# A nanobody against a bacterial methyltransferase

Target, a bacterial methyltransferase or one domain of it: MRKYSGTSGQGLIISSPAALKYLRPELSEVEIVDVLSDLKHRIFPRPFERLNPLRGRDGLVGVEIGVCGGEHALSLHRILTPARLYCIDPYSLYGEYDEGKNHYGVDQAPLHVAEISARELLADYAGQTVWIRKTSADAAKDINEPLDFVYVDGNHAEQFVREDIRNYWPLVKRGGVLGGHDFYNGFQSEHDGVIAAAMSFAIENKLSLKVELPDWWIVKP

Starting nanobody (VHH): EVQLVESGGGLVQPGGSLRLSCAASGFTFSAWGMAWFRQAPGKEREGVSGILTGTGITYYADSVKGRFTISSDNAKNTVYLQMNSLRPEDTAVYYCARLDVFRPSGVRPEDADYWGKGTLVTVSS

Co-folded model of the target and the binder:
């Protein structure tokens, strides 16, 4: 868990366990992790795009796996200004959710609302957005060009994060960035699959894993 | 620590077949593209075929399409090139390479970061 403090007199975003424990002393250690995790999901730009070494370059091609309501895809468009962003989400419960995937945790009706919201939210970037309404595994077959960045935010279960890394890493250019969300142990400790997948990949391949909670990323050497 | 070891080269008559193998180690095999290149005497190294070992997406140069088949056995960390209907112009040293970026439209030597030592294939009438 990385300590975070905002600036005085501006919107304070509490990302420090110590600060949260001070403000909410009744919370257990596990509850503190969960609260901080929830707070960070809605903070944009996320560390991935905010700290991205590709920032300011023209012609970037990117991928987001797991788009949901489109809020992070909008942040990627605003901060990295890609020429093309592949937005990959099947908007379906049964393809990813029932096999230990925890993509949205909702029924199909809310997913339809999320999809409509995403398309409306990204309307100003329609010329730079490519929608692939498939699982991330199937969508990888539709990408016919090298990628500058990939953001993994689909199913957080270890096997699916490993699959996303496996399928998209080889498409990432030298100097490109593969990363994702949810790099933390949740309230339910069995949901540490993102950490396991990202860390084991980096270790096995002797890559430098960077972390700024709740995000993680690897720059391809 | 990344190692790529080719085998299976040799002398064969026109119309014959060979299967090349490339045993890989030192990296997560299923997360990288792999490719076969070849270099004939006096010519530049050229891409023959490539594969994304994790998804099975493949590329073939026009000159070998329909005759050569690339495949992988991820349990053995091995890439194969099945070469059928061989011609004298297929004579070359064949190199296995790991691609640091896979381009679905083609494999290029500048996209490879690790190379095997090569295995000679001679097709002689």
């Amino acid at each position: 868990m990385r300590k975070y403090s905002g600036t005085s007199g501006q919107g304070l975003i509490i990302s420090s366990p110590a600060a949260l424990k001070y403000l909410r002393p009744e919370l257990s250690e596990v509850e503190i992790v969960d609260v901080l995790s929830d707070l960070k999901h809605r903070i944009f730009p996320r560390p991935f795009e905010r700290l991205n070494p590709l920032r300011g370059r023209d012609g970037l091609v990117g991928v987001e796996i797991g788009v949901c309501g489109g809020e992070h895809a909008l942040s990627l468009h605003r901060i990295l200004t890609p020429a093309r962003l592949y937005c990959i989400d099947p908007y379906s419960l049964y393809g990813e959710y029932d096999e230990g995937k925890n993509h949205y945790g909702v029924d199909q009706a809310p997913l339809h609302v999320a999809e409509i919201s995403a398309r409306e939210l990204l309307a100003d970037y329609a010329g730079q957005t490519v929608w692939i309404r498939k699982t991330s595994a199937d969508a990888a077959k539709d990408i016919n060009e090298p990628l500058d960045f990939v953001y993994v935010d689909g199913n957080h279960a270890e096997q699916f994060v490993r699959e996303d890394i496996r399928n998209y890493w080889p498409l990432v250019k030298r100097g490109g960035v593969l990363g994702g969300h949810d790099f933390y142990n949740g309230f339910q400790s069995e949901h540490d699959g993102v950490i396991a997948a990202a860390m084991s990949f980096a270790i096995e391949n002797k890559l430098s894993l960077k972390v700024e909670l709740p995000d993680w990323w690897i720059v391809k050497p | 620590e990344v190692q790529l070891v080719e085998s299976g080269g040799g002398l064969v008559q026109p119309g014959g077949s060979l299967r090349l193998s490339c045993a890989a180690s030192g990296f997560t095999f299923s997360a990288w593209g792999m490719a076969w290149f070849r270099q004939a005497p006096g010519k530049e190294r050229e891409g023959v075929s490539g594969i994304l070992t994790g998804t099975g997406i493949t590329y073939y140069a026009d000159s070998v399409k329909g005759r050569f088949t690339i495949s992988s056995d991820n349990a053995k960390n091995t890439v194969y090139l099945q070469m059928n209907s061989l011609r004298p112009e297929d004579t070359a040293v064949y190199y296995c390479a790991r691609l640091d970026v896979f381009r679905p439209s083609g494999v290029r030597p500048e996209d490879a970061d690790y190379w095997g030592k090569g295995t000679l294939v001679t097709v002689s009438s």

Both chains were numbered sequentially, without an antibody numbering scheme. All structures and binding effects here were computed, and none was measured. Each step was compared with the parent, the best design up to that point.

The site spanned the target helix carrying R166 to L171, another carrying F201 to N205, the loops around P146 and K173, and K220 on a strand. In the starting model, binder CDR1 lay against both helices, and CDR2 reached target K141, N167 and P170. CDR3 ran along the loops, with a backbone hydrogen bond between binder F102 and target P170.

## CDR3 on the loops and CDR1 on the helices

Step 1. D100→N/V101→I/R103→S vs. the parent: predicted weaker. In the parent, D100 formed a salt bridge with target R174 and a backbone hydrogen bond to K220. Binder V101 packed against target P146, V172 and K173, and binder R103 also lay on P146. The variant removed two charges and enlarged the valine, and it could not be placed reliably on the target. No single mutation could be blamed.

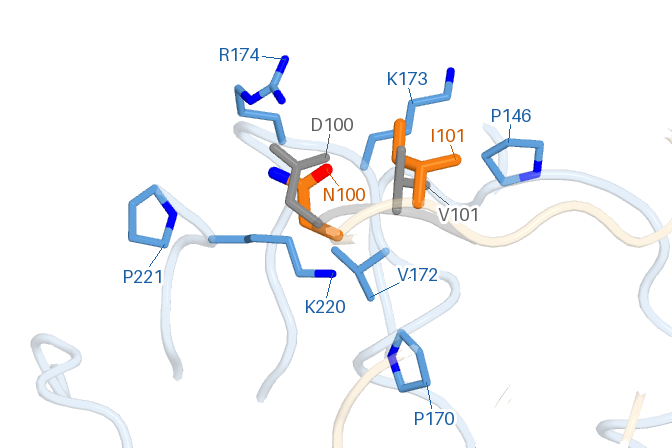
V101→I and D100→N laid onto the parent's pose near target P146, K173 and R174, with old side chains gray, new ones orange and target residues blue. These views use one predicted model apiece and draw its polar contacts as dashes; the text follows the consensus of the predictions, so the two can differ.

Step 2. Mutant T28→M; predicted target binding diminished. In CDR1, T28 had rested on target F201 and hydrogen-bonded to E204 and N205. Methionine is longer and has no hydroxyl, and the mutant gave no dependable pose. This helix probably called for a short, polar partner.

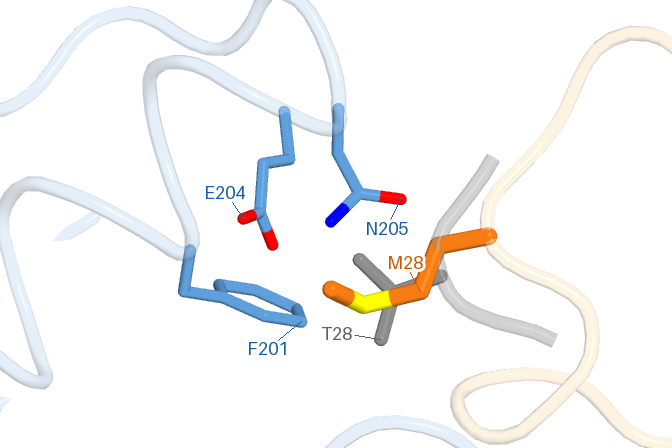
T28→M beside target F201, E204 and N205.

Step 3. For the binder in complex with the target, V101→Y was a predicted affinity-neutral change. Tyrosine kept target P146 and K173 and traded V172 for L171. Binder W32 gained packing on target N205, while binder R103 lost P146. The ring apparently fitted without a net benefit, and valine stayed.

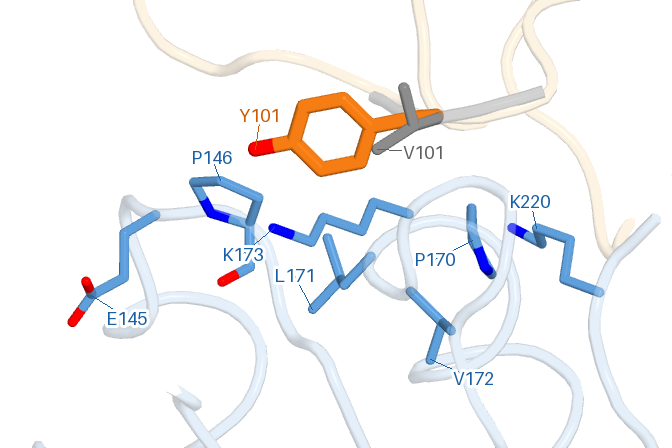
V101→Y among target P146, L171, V172 and K173.

## CDR2 and its neighbours around target P170

Step 4. L52→I vs. the parent: predicted stronger. Leucine had touched only target P170, whereas isoleucine reached L171 as well. Branching closer to the backbone may have suited this nonpolar patch. Binder I57 also gained target A140, and binder P104 gained E145 and L171, although binder T28 lost its backbone hydrogen bond to N205. The mutant became the parent.

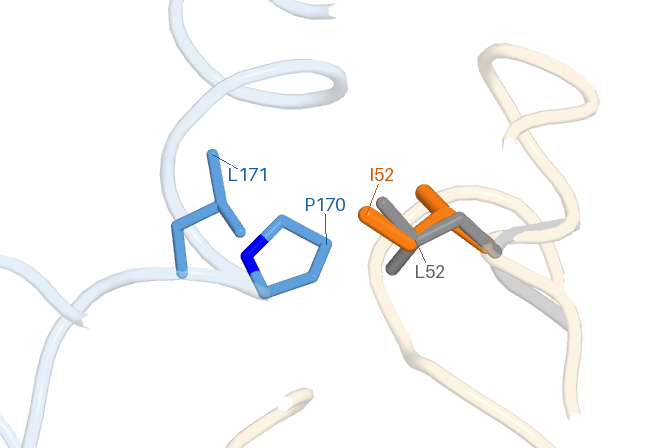
L52→I against target P170 and L171.

Step 5. Mutant W32→Y/I57→S/V101→Y; predicted target binding diminished. W32 had packed on target W169 and hydrogen-bonded to N205. Tyrosine stayed on W169 but moved its hydrogen bond there. Serine at binder position 57 gave up target A140 and K141, while Y101 added V172. Binder T28 recovered its backbone bond, but R103 and P104 lost target P146 and L171, respectively. Because V101→Y had been neutral in an earlier parent, suspicion fell on the other two mutations, though neither was tested alone.

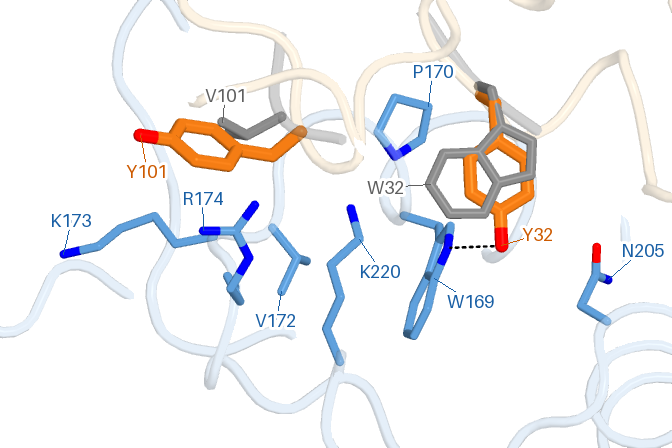
V101→Y and W32→Y near target W169, V172, K173 and N205.

Step 6. In complex with the target, the I52→F variant was predicted to reduce affinity sharply. No credible pose emerged to replace isoleucine's packing on target P170 and L171. With leucine workable and isoleucine preferred, the likely reading was that the space took a branched aliphatic group but was too tight for a rigid ring.

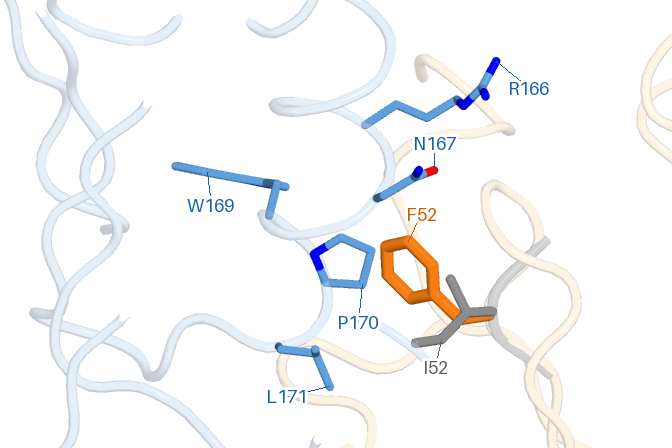
I52→F laid onto the parent's pose at target P170 and L171.

## The rim near target K141 and the contact with R174

Step 7. S30→G/I57→T/D100→E vs. the parent: predicted stronger. Binder G30 only grazed target R166, where serine had packed. Binder T57 likewise left target A140 and just brushed K141. E100 kept both the salt bridge to target R174 and the backbone bond to K220, and binder T28 regained its backbone bond to N205. Glutamate's extra methylene may have eased the reach to the arginine, but this step could not apportion the credit. All three mutations were carried forward.

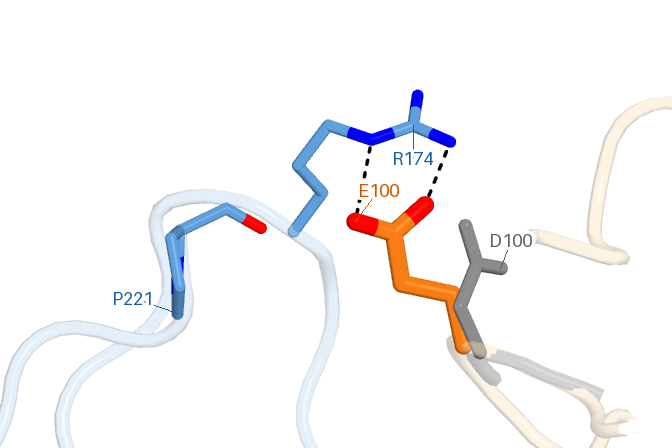
D100→E beside target R174 and P221.

Step 8. Mutant T57→Y; predicted target binding diminished. Tyrosine restored real packing on target K141, which threonine had scarcely reached. The contacts did not explain the loss, but added contact at this edge was evidently no guarantee of a gain. Threonine stayed.

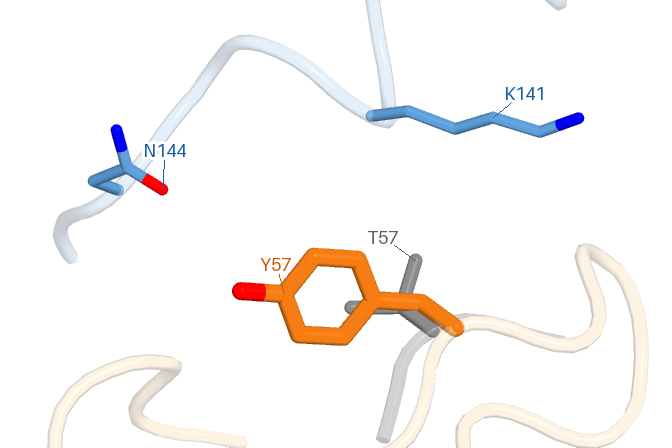
T57→Y near target K141 and N144.

## The CDR3 turn and the CDR1 face

Step 9. For the bound nanobody, P104→L was a strongly affinity-reducing change in the prediction. Leucine packed on target N144 just as proline had, but binder I52 lost target L171. Proline restricts the backbone, so it may have held CDR3 in a shape that also supported the neighbouring CDR2 contact.

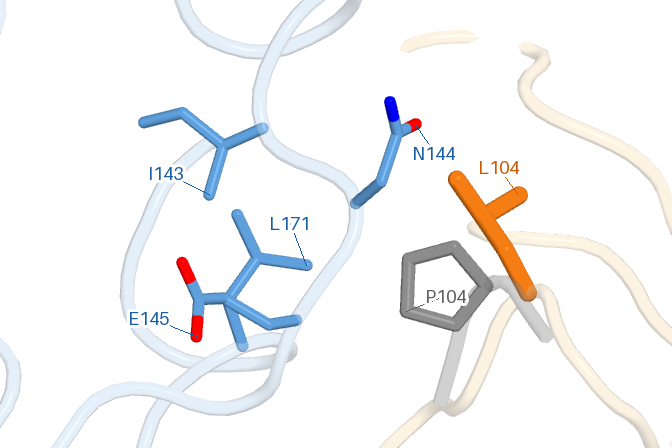
P104→L near target N144, E145 and L171.

Step 10. A31→G/V101→F/R103→Y vs. the parent: predicted much weaker. The variant had no trustworthy pose. Glycine removed the methyl group that A31 had set against target R166 and F201, while two aromatic rings replaced residues that both packed on target P146. Lost packing in CDR1 and crowding in CDR3 were both plausible, although a ring at position 101 alone had been tolerated in step 3.

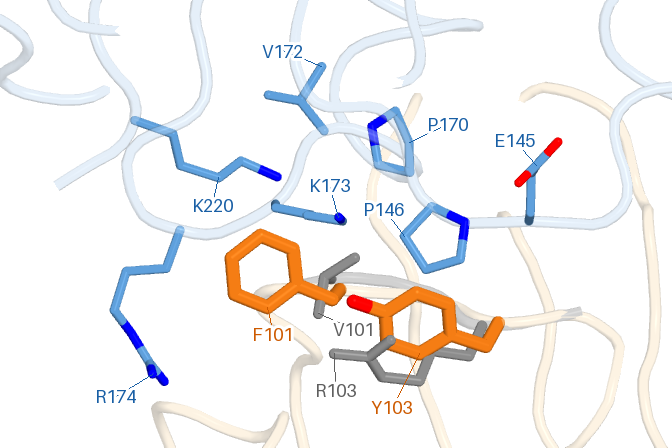
V101→F and R103→Y laid onto the parent's pose near target E145, P146 and K173.

Step 11. Mutant A31→Q; predicted target binding diminished. Glutamine kept the packing on target R166 and F201 and added a hydrogen bond to N205. However, binder T28 lost both its side-chain and backbone bonds to that asparagine. The longer residue seemed to compete with T28 for the same partner, and alanine was retained.

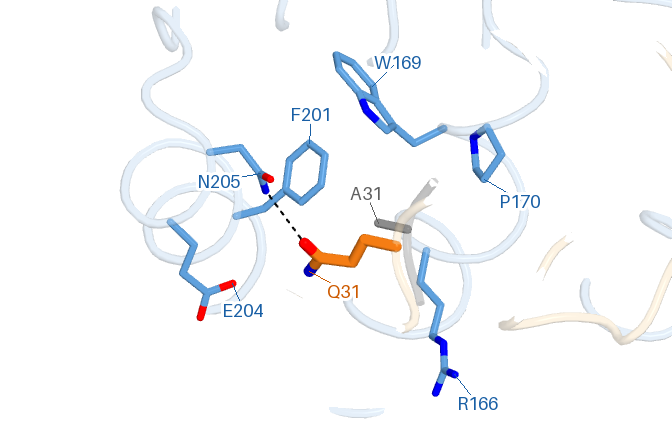
A31→Q among target R166, F201 and N205.

## The CDR2 edge and the base of CDR3

Step 12. For the binder in complex with the target, T57→L was predicted to be affinity-neutral. Leucine, like threonine, made only glancing contact with target K141. Polarity appeared to matter little for a side chain so far out, and the parent was kept.

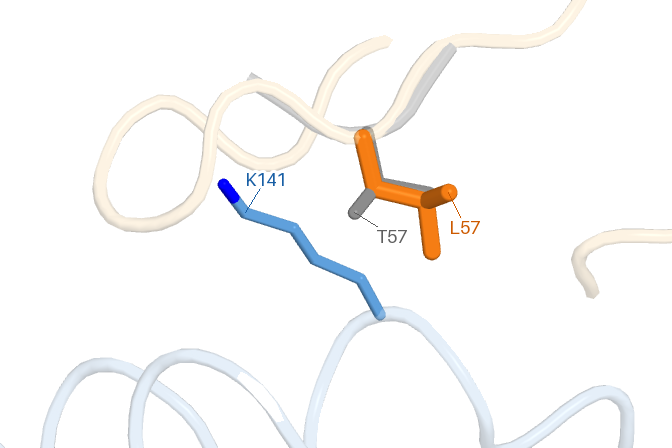
T57→L beside target K141.

Step 13. D113→L vs. the parent: predicted stronger. This aspartate, late in binder CDR3, had made no lasting contact with the target. Leucine packed on target R174, and binder E100 lost its salt bridge to that residue while still lying against it. Arginine offers a stretch of methylenes and a flat guanidinium face, and covering these was apparently worth more than the ion pair. The mutant became the parent.

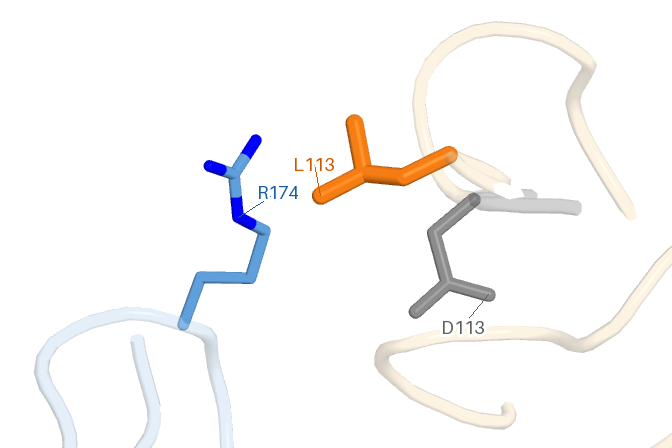
D113→L beside target R174.

## The CDR1 backbone and the CDR3 contacts

Step 14. Mutant F27→V; predicted target binding greatly diminished. Binder F27 had only skimmed target E204 and N205, yet the mutant could not be positioned with confidence. So little direct contact did not account for the loss. In antibody domains this phenylalanine often packs inward to support CDR1, so valine may have unsettled the loop that presented T28, A31 and W32.

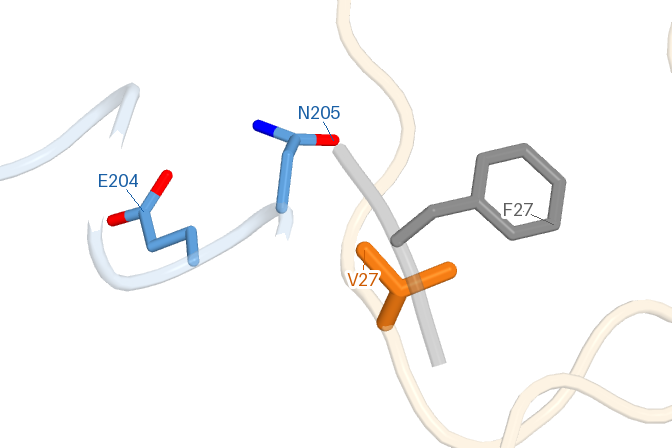
F27→V laid onto the parent's pose near target E204 and N205.

Step 15. With the target bound, A31→R/V101→L/P104→T was predicted to be strongly affinity-reducing. No reliable complex was obtained. Arginine put a long, positive side chain where alanine had touched target R166, leucine reshaped the contact with target P146, V172 and K173, and threonine replaced the proline lying on target N144 and E145. Steps 9 and 11 made binder positions 104 and 31 likely culprits, but the effects could not be separated.

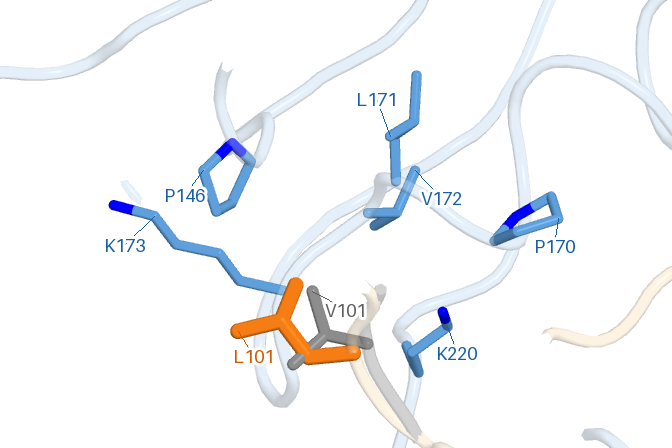
V101→L laid onto the parent's pose among target P146, V172 and K173.

Step 16. G30→V vs. the parent: predicted much weaker. Glycine had hovered at the edge of target R166. The mutant was modelled in a different pose, with V30 against target I116, outside the original site. Since serine and glycine had both fitted the original pose, valine's branched bulk may have been too much for this part of CDR1.

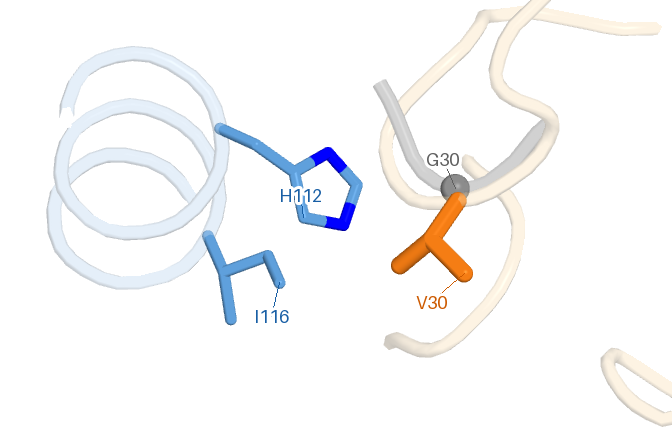
G30→V near target H112 and I116, with the parent binder laid onto the new pose.

Step 17. Mutant E100→D; predicted target binding greatly diminished. Aspartate kept the packing on target R174 and the backbone bond to K220, and it restored the salt bridge, but binder L113 lost its contact with R174. The shorter acid may have drawn the arginine away from the leucine. This isolated a preference for glutamate, at least with L113 present, and the parent was kept.

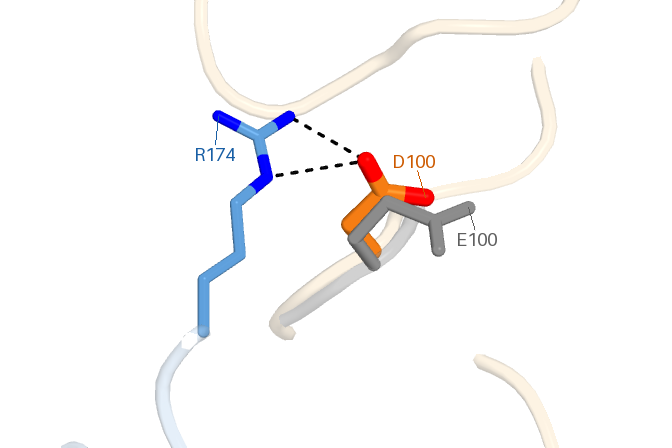
E100→D beside target R174.

## The resulting complex

The best design came from step 13 and carried S30→G/L52→I/I57→T/D100→E/D113→L. It was predicted to bind far better than the starting nanobody, with a confidently modelled interface.

Final sequence: EVQLVESGGGLVQPGGSLRLSCAASGFTFGAWGMAWFRQAPGKEREGVSGIITGTGTTYYADSVKGRFTISSDNAKNTVYLQMNSLRPEDTAVYYCARLEVFRPSGVRPEDALYWGKGTLVTVSS

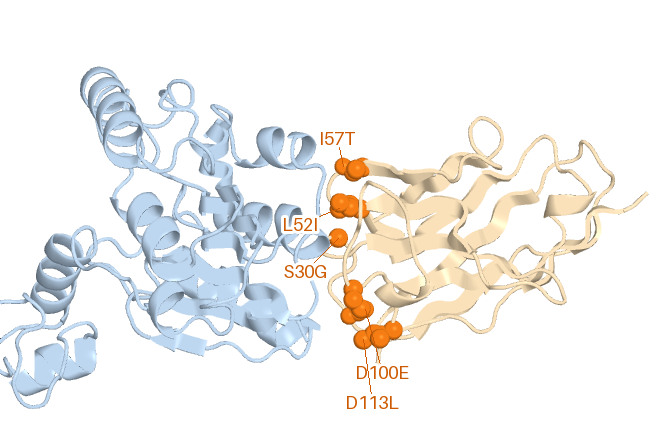
The whole final complex, with the target pale blue, the binder pale orange and side chains that differ from the start as orange spheres.

## What this target wants from a binder

In CDR1, the predictions favored a short hydroxyl residue, T28, bonding to target E204 and N205, and a small A31 against target R166 and F201. Binder W32, on target W169 and N205, stayed in every parent, though it was never changed alone. In CDR2 they favored a branched aliphatic residue, I52, across target P170 and L171, while position 57 accepted threonine or leucine.

In CDR3 they favored E100 and L113 together on target R174, with nonpolar packing preferred over a salt bridge that came at its expense. Binder position 101 took valine or tyrosine against target P146 and K173, beside the backbone bond from binder F102 to target P170. Binder F27 and P104 were best kept, probably for loop shape.

The predictions argued against aromatic rings at binder positions 52 and 57, branched bulk at 30, long side chains at 28 and 31, and new polar contacts that displaced existing ones at target N205 or R174.